# Reading a nanobody interface on tautomerase YrdN

A lone arginine stands out in a glutamate-rich site on our target, the tautomerase YrdN from Pseudomonadota. It sits in a short loop beside helices that carry leucines, lysines and a tyrosine among their acidic residues.

Target sequence: MPLLHFHMLEGRTDTEIKTLLDAAHEAMLEAFEVPRGDRYQLVSEYKPSRMIVEDTGLGIPRTEKVVVVQMFSRPRGEEKTALFYKLLTEYLEKECGISSSDVMVSVVENEDAHWSFGLGRAQFLTGELGGK

Starting nanobody (VHH): EVQLVESGGGLVQPGGSLTLSCAASGSITRFSKLAWYRQAPGKKRELVAGIYRRGVTEYMDSVKGRFTISRDNAKNSVYLQMNSLRAEDTAVYYCAARLLTYDEVTYYWGQGTLVTVSS

A model of the two together, with the target as the first chain:
Amino acid sequence: MPLLHFHMLEGRTDTEIKTLLDAAHEAMLEAFEVPRGDRYQLVSEYKPSRMIVEDTGLGIPRTEKVVVVQMFSRPRGEEKTALFYKLLTEYLEKECGISSSDVMVSVVENEDAHWSFGLGRAQFLTGELGGK
Amino acid sequence: EVQLVESGGGLVQPGGSLTLSCAASGSITRFSKLAWYRQAPGKKRELVAGIYRRGVTEYMDSVKGRFTISRDNAKNSVYLQMNSLRAEDTAVYYCAARLLTYDEVTYYWGQGTLVTVSS
């Protein structure tokens, strides 16, 4: 049940954003082996002065297509998370023309108790949602 | 329900080649992943190679550069080309398909085909 927040510059159409979100969802599903209904995606758009993404000297050129993906998830393990980075960048390049140099991901891990999908309940603790 | 049937296993000498085939009873385009796993006697089943719905591939480290996974959507088939075979490649090889629905994750498995690499 990852929650994904996409940070990008203004300028994409609704259709371009939909294509991006659909491609990212497929990458997430395939990497983490979750049902298609595990879809929680937010988009924020910024003027250029409000989104600064450099590279810490790694030699990673950014363009105006830069996307920062923040993900909240229960632990998925190093291998599946690395697979997610691979699939995400492959699918965004293929479907959206976004270079892997324009895709940054940061993951914040949490636990069962830190999710409420609604109704004032923690559905992983009530047993309404099962394992990973 | 999908049936997967492997073929192409057999006895081969070290350094030889084999092609494994997996025929599906229906369309393979709906699966999120198609893969070959293997299991040697007394060992856990391990992923050998996978191909994702959009064509990205993955390989276990020990087979990179020697094995190639491919698929033919028109023939509903998945292949594993195995080159430069080694004794440690001896195992039963299984075809697998992963389906992701709205609320479930399902794997379908073939019965396996034996590959023996021996002089």
């Amino acid at each position: 049940m990852p929650l994904l927040h996409f940070h990008m510059l203004e300028g994409r159409t609704d259709t371009e954003i939909k294509t991006l979100l659909d491609a990212a969802h497929e990458a997430m599903l395939e990497a983490f082996e979750v049902p298609r209904g595990d879809r929680y995606q937010l988009v924020s758009e910024y003027k250029p002065s409000r989104m600064i993404v450099e590279d810490t000297g790694l030699g990673i050129p950014r363009t105006e297509k830069v996307v920062v993906v923040q993900m909240f998830s229960r632990p998925r393990g190093e291998e599946k998370t690395a697979l997610f980075y691979k699939l995400l960048t492959e699918y965004l390049e293929k479907e959206c023309g976004i270079s892997s140099s324009d895709v940054m991901v940061s993951v914040v891990e949490n636990e069962d108790a830190h999710w409420s999908f609604g109704l004032g309940r923690a559905q992983f603790l009530t047993g309404e949602l099962g394992g990973k | 329900e999908v049936q997967l049937v492997e073929s192409g296993g057999g006895l081969v000498q070290p350094g030889g080649s084999l092609t494994l085939s997996c025929a599906a009873s229906g369309s393979i385009t709906r699966f999120s992943k198609l893969a070959w796993y293997r299991q040697a006697p007394g060992k856990k089943r391990e992923l050998v190679a996978g191909i994702y719905r959009r064509g990205v591939t993955e390989y276990m480290d020990s087979v990179k550069g020697r094995f190639t996974i491919s698929r033919d959507n028109a023939k509903n088939s998945v292949y594993l080309q195995m080159n430069s075979l080694r004794a440690e490649d001896t195992a039963v090889y299984y075809c697998a398909a992963r389906l992701l629905t709205y609320d479930e994750v399902t794997y379908y498995w073939g019965q396996g085909t034996l590959v023996t690499v021996s002089s």

All structures here are computed, as is every verdict on whether a change strengthens, weakens or maintains binding; nothing is measured. Residues are numbered sequentially along each chain, not by an antibody scheme.

The binder's CDR2 loop faces the target's helices, while CDR3 follows the target loop from E33 to G37, which includes that arginine, R36. Each mutant is made from, and compared with, the best design so far, called the working design.

## L100Y

Problem: In CDR3, L100 rests against target L29 and makes a backbone hydrogen bond to target R36. What does tyrosine do here?

Solution: It is predicted to destabilize the complex strongly. No reliable pose emerges, so its contacts are unknown, but the ring may be too large for the space.

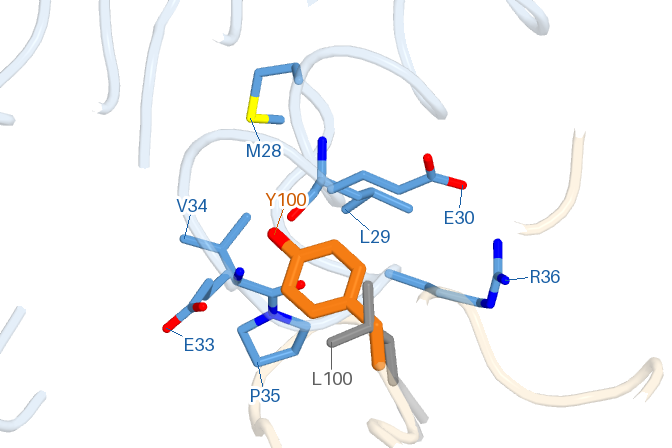
L100Y laid onto the earlier pose near target L29, P35 and R36, with the old side chain gray, the new one orange and target residues blue. In every panel, a dashed line is a polar contact in that particular model; only those that persist from model to model count as bonds in the text.

## L100I

Problem: What if the same leucine, beside target L29 and R36, becomes isoleucine?

Solution: This change is predicted to stabilize the complex and enters the working design. I100 loses the hydrogen bond but touches both target L29 and P35, while binder Y107 settles against target E33. Branching nearer the backbone probably suits this nonpolar spot without adding bulk.

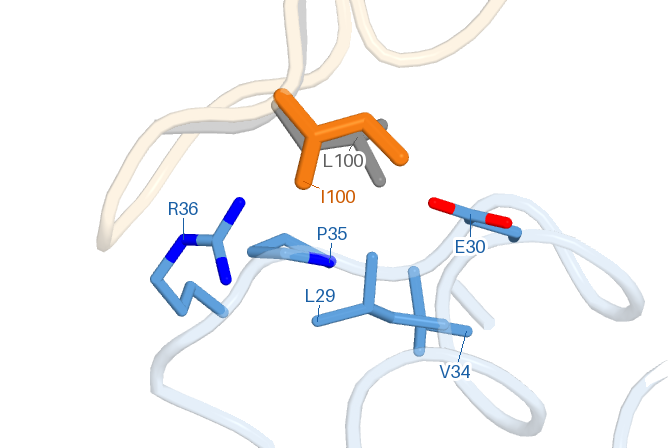
L100I beside target L29, P35 and R36.

## Y52F and E58I

Problem: In CDR2, Y52 lies against target E30, L83 and L87, while E58 grazes target L83 and K86. What follows when both lose their polar groups?

Solution: The pair is predicted to stabilize the complex, and both are kept. F52 retains the ring's contacts and I58 leans on target K86, though binder T57 loses its backbone hydrogen bond to that lysine. Nonpolar side chains may better match the leucines and the lysine's carbon stem, but neither change can be credited alone.

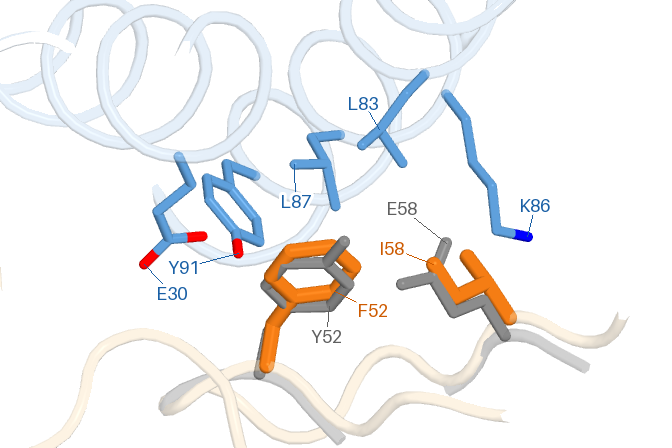
Y52F and E58I with target E30, L83, K86 and L87.

## E104D

Problem: E104 in CDR3 only brushes target P35. Does a shorter acid matter?

Solution: Predicted stability is about the same, so E104 stays. Aspartate makes the same glancing contact, suggesting a peripheral position.

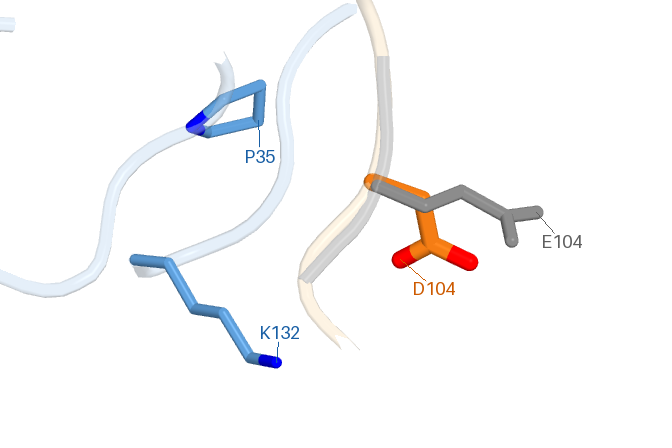
E104D near target P35 and K132.

## R53N

Problem: R53 in CDR2 forms a salt bridge with target E26 but sits near the like charge of target R36. How does neutral asparagine compare?

Solution: The complex is predicted to be about as stable, and R53 remains. N53 just reaches target E30, and binder R54 gains contact with target E95. Losing an attraction and a repulsion together may cancel out.

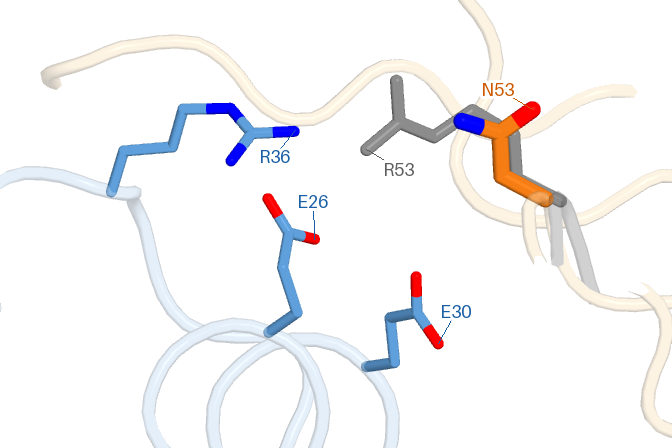
R53N among target E26, E30 and R36.

## R98M

Problem: R98 in CDR3 touches target E30 and E33, hydrogen bonding to the first's backbone and forming a salt bridge with the second. What happens with methionine?

Solution: Stabilization is predicted, and M98 joins the working design. It simply rests on target E33, so the contacts alone do not explain the gain. Perhaps a neutral chain avoids the cost of partly burying a positive charge near binder K33.

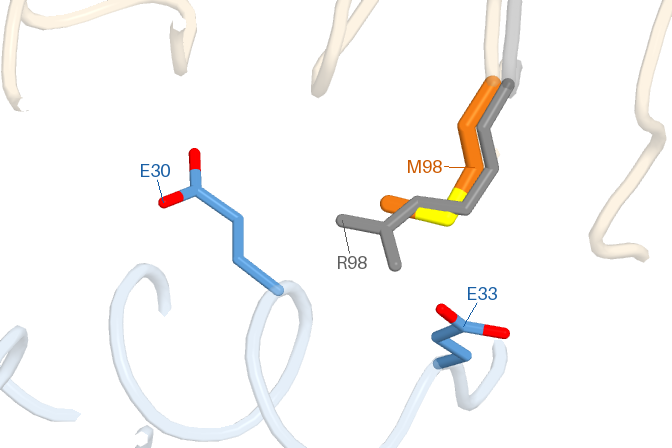
R98M beside target E30 and E33.

## F52W and Y102K

Problem: Binder F52 contacts target E30, L83 and L87, while Y102 in CDR3 lies on target G37 and bonds to it backbone to backbone. How do tryptophan and lysine fare?

Solution: Together they are predicted to destabilize the complex and are dropped. W52 keeps the same partners, and K102 keeps only the hydrogen bond. Although binder S32, I58 and I100 gain contacts, crowding by the larger ring or lost packing at target G37 could outweigh them.

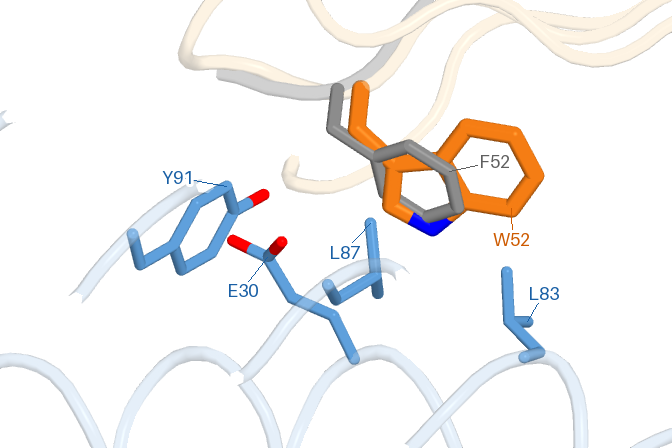
F52W against target E30, L83, L87 and Y91.

## S32D and K33H

Problem: In CDR1, S32 skims target E30 and R36, and binder K33 forms a salt bridge with target E33. What do aspartate and histidine bring?

Solution: The prediction is a destabilized complex, so neither is kept. D32 pairs with target R36 but approaches the acidic target E26 and E30, while H33 has no lasting contact. Repulsion and the lost lysine bridge are both plausible causes.

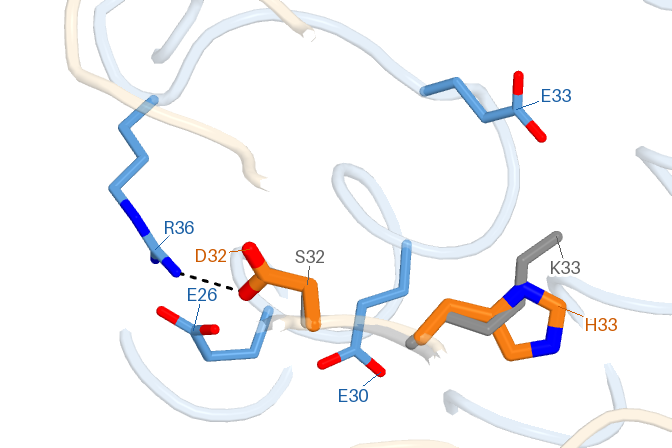
S32D and K33H with target E26, E30, E33 and R36.

## I58W and M98N

Problem: Binder I58 leans on target K86, and binder M98 on target E33. What if the first grows and the second turns short and polar?

Solution: This mutant is predicted to destabilize the complex and is set aside. W58 shifts to target L83, and N98 scarcely reaches target E33. Either loss of the earlier packing could be responsible.

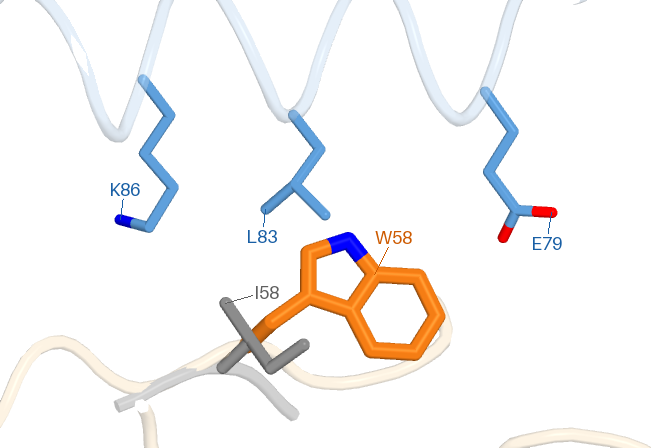
I58W near target E79, L83 and K86.

## R54L and I100D

Problem: R54 in CDR2 lies along target E26 and Y91 and forms a salt bridge with target E95. Binder I100 touches target L29, P35 and R36. What comes of leucine and aspartate in their places?

Solution: Destabilization is predicted, and the working design stands. L54 touches target Y91 and E95 and makes a backbone hydrogen bond to target K94, but the salt bridge is gone. D100 keeps the same neighbors, putting a charge against nonpolar side chains. That is probably costly, though its effect is not isolated.

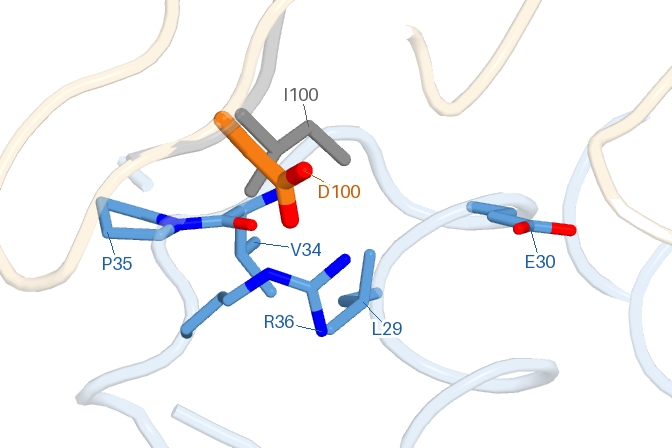
I100D beside target L29, P35 and R36.

## R54S and V56Y

Problem: Binder R54 bridges to target E95, and nearby V56 nestles against target L87, E90 and Y91. How does shrinking one and enlarging the other play out?

Solution: The two are predicted to destabilize the complex and are discarded. S54 touches target Y91 and makes backbone hydrogen bonds to it and K94, with no salt bridge. Y56 leaves target Y91 and reaches L83 and K86, while binder I58 loses its hold on K86. The ring may displace its neighbor, and serine covers less surface than arginine.

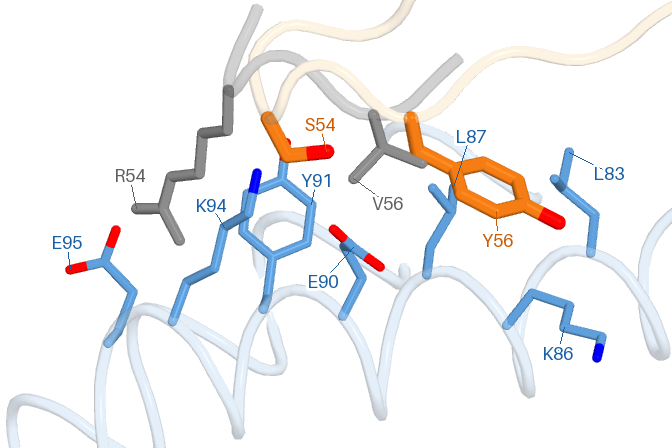
R54S and V56Y along target K86, L87, E90, Y91 and E95.

## T29S

Problem: T29 in CDR1 has no persistent target contact. Does removing its methyl group make a difference?

Solution: Predicted stability holds level, and T29 stays. Serine also makes no lasting contact, which likely explains the tie.

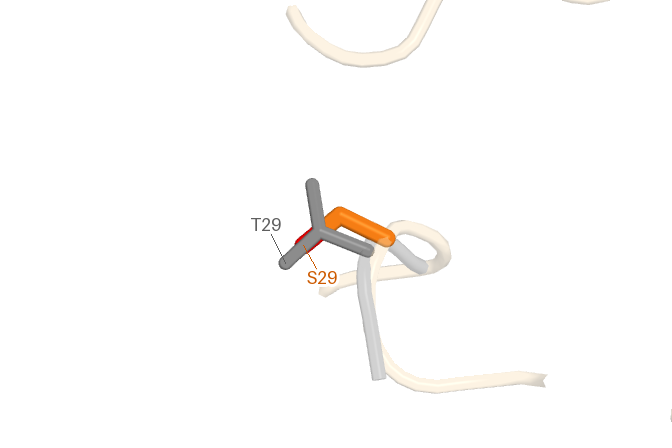
T29S, with no target residue close enough to draw.

## T101D

Problem: T101 in CDR3 shares a backbone-to-backbone hydrogen bond with target R36. What does an acidic side chain do here?

Solution: It leaves predicted stability essentially unchanged and is not adopted. The backbone bond persists and no salt bridge forms, so the charge appears to go unused. Binder V105 loses contact with target E33 at no evident cost.

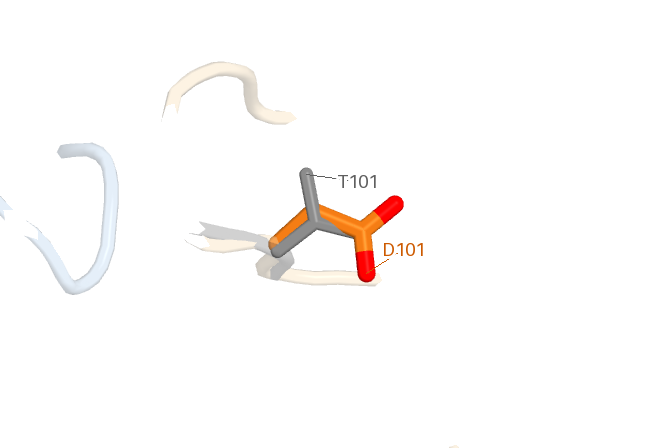
T101D, with no target residue within drawing range.

## M98K

Problem: Binder M98 rests on target E33. How does lysine, similar in length but positive, compare?

Solution: Strong destabilization is predicted, so M98 remains. K98 hydrogen bonds to the backbone of target E30 but leaves target E33, which also loses its salt bridge to binder K33. The two lysines may repel each other. The earlier arginine at least made its own bridge to E33.

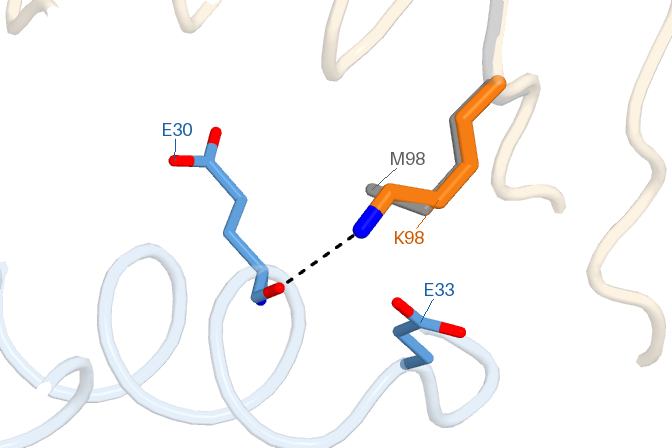
M98K beside target E30 and E33.

## F52N and R54Y

Problem: Binder F52 covers target E30, L83 and L87, while binder R54 engages target E26, Y91 and E95. What results from asparagine and tyrosine?

Solution: This pair is predicted to destabilize the complex greatly and is dropped. N52 hydrogen bonds to target E30 and Y91 but abandons both leucines. Y54 touches only target Y91, and binder V56 loses target E90. The new bonds apparently cannot repay the lost packing and salt bridge.

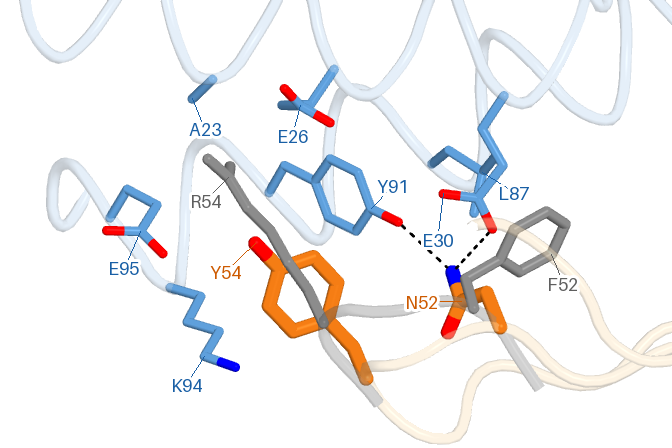
F52N and R54Y with target E26, E30, L87, Y91 and E95.

## T101I

Problem: Binder T101 meets target R36 through its backbone. What if its side chain becomes nonpolar?

Solution: The change is predicted to be neutral, and T101 stays. The bond survives, as it does with aspartate, suggesting that the main chain does the work here.

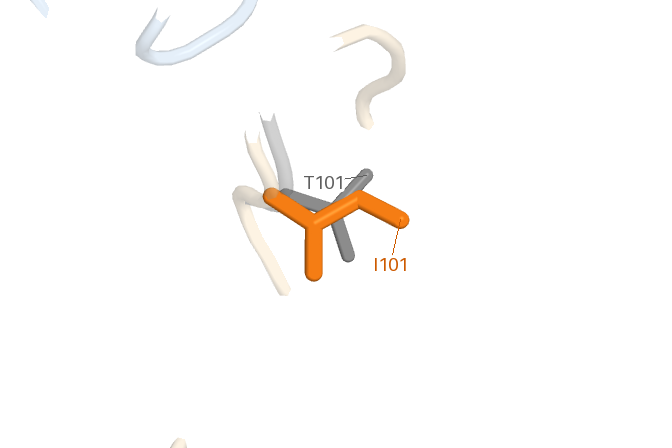
T101I, with no target residue near enough to show.

## Y102M

Problem: Binder Y102 lies on target G37 and pairs with its backbone. How does methionine perform?

Solution: No real shift in stability is predicted, so Y102 is retained. M102 preserves both interactions and also touches target R36, so an aromatic ring seems unnecessary.

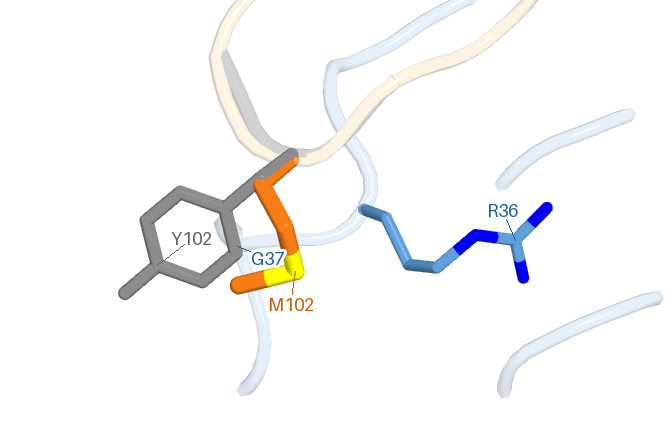
Y102M beside target R36 and G37.

## R54I and E104R

Problem: Binder R54 contacts target E26 and Y91 and bridges to E95, while binder E104 grazes target P35. What happens with isoleucine and arginine?

Solution: Predicted stability is roughly preserved, and neither change is adopted. I54 lies against target E90, Y91 and K94, with a backbone hydrogen bond to K94. Among other shifts, binder R53 gains a salt bridge to target E30, and binder I58 loses target K86. The new contacts may offset the lost ones.

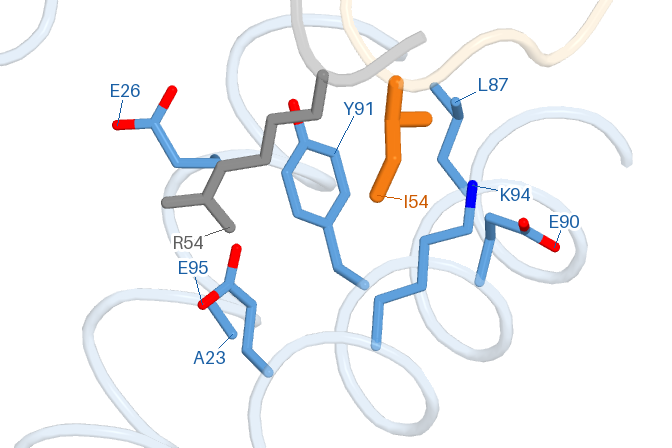
R54I among target E26, E90, Y91, K94 and E95.

## The final design

The best design overall carries Y52F, E58I, R98M and L100I. Together they are predicted to stabilize the complex greatly relative to the start, and the interface is modelled with confidence.

Final sequence: EVQLVESGGGLVQPGGSLTLSCAASGSITRFSKLAWYRQAPGKKRELVAGIFRRGVTIYMDSVKGRFTISRDNAKNSVYLQMNSLRAEDTAVYYCAAMLITYDEVTYYWGQGTLVTVSS

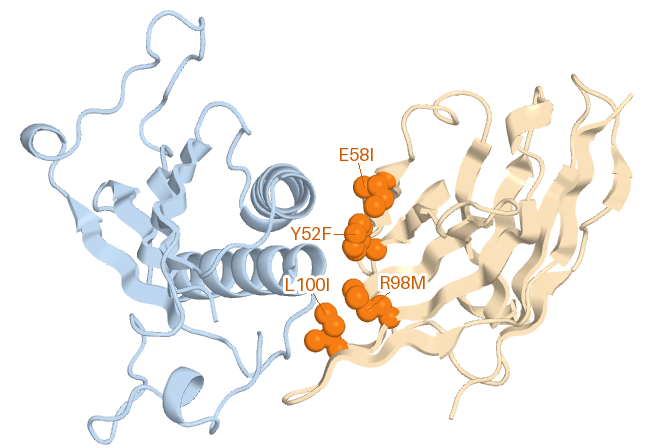
The final complex, with the target pale blue, the binder pale orange and the side chains of Y52F, E58I, R98M and L100I as orange spheres.

## What YrdN wants from a binder

On the target's helices, the predictions favor moderately sized nonpolar side chains in CDR2: F52 over target L83 and L87, V56 against L87 and Y91, and I58 on K86. Binder position 54 covers target Y91. Arginine there adds a salt bridge to E95, though isoleucine does about as well alongside E104R.

Along the target's loop, they favor isoleucine at binder position 100 and neutral methionine at 98, with binder K33, V105 and Y107 also gathered around target E33. Binder positions 101 and 102 bond through their backbones to target R36 and G37 and allow some variety, as do positions 29, 53 and 104.

The predictions argue most directly against tyrosine at binder position 100 and lysine at 98. Paired changes also caution against bulkier rings at 52, 56 and 58, short polar residues at 52 and 98, and acids at 32 and 100. Acidic as this site is, the predicted gains come from well-fitted nonpolar side chains.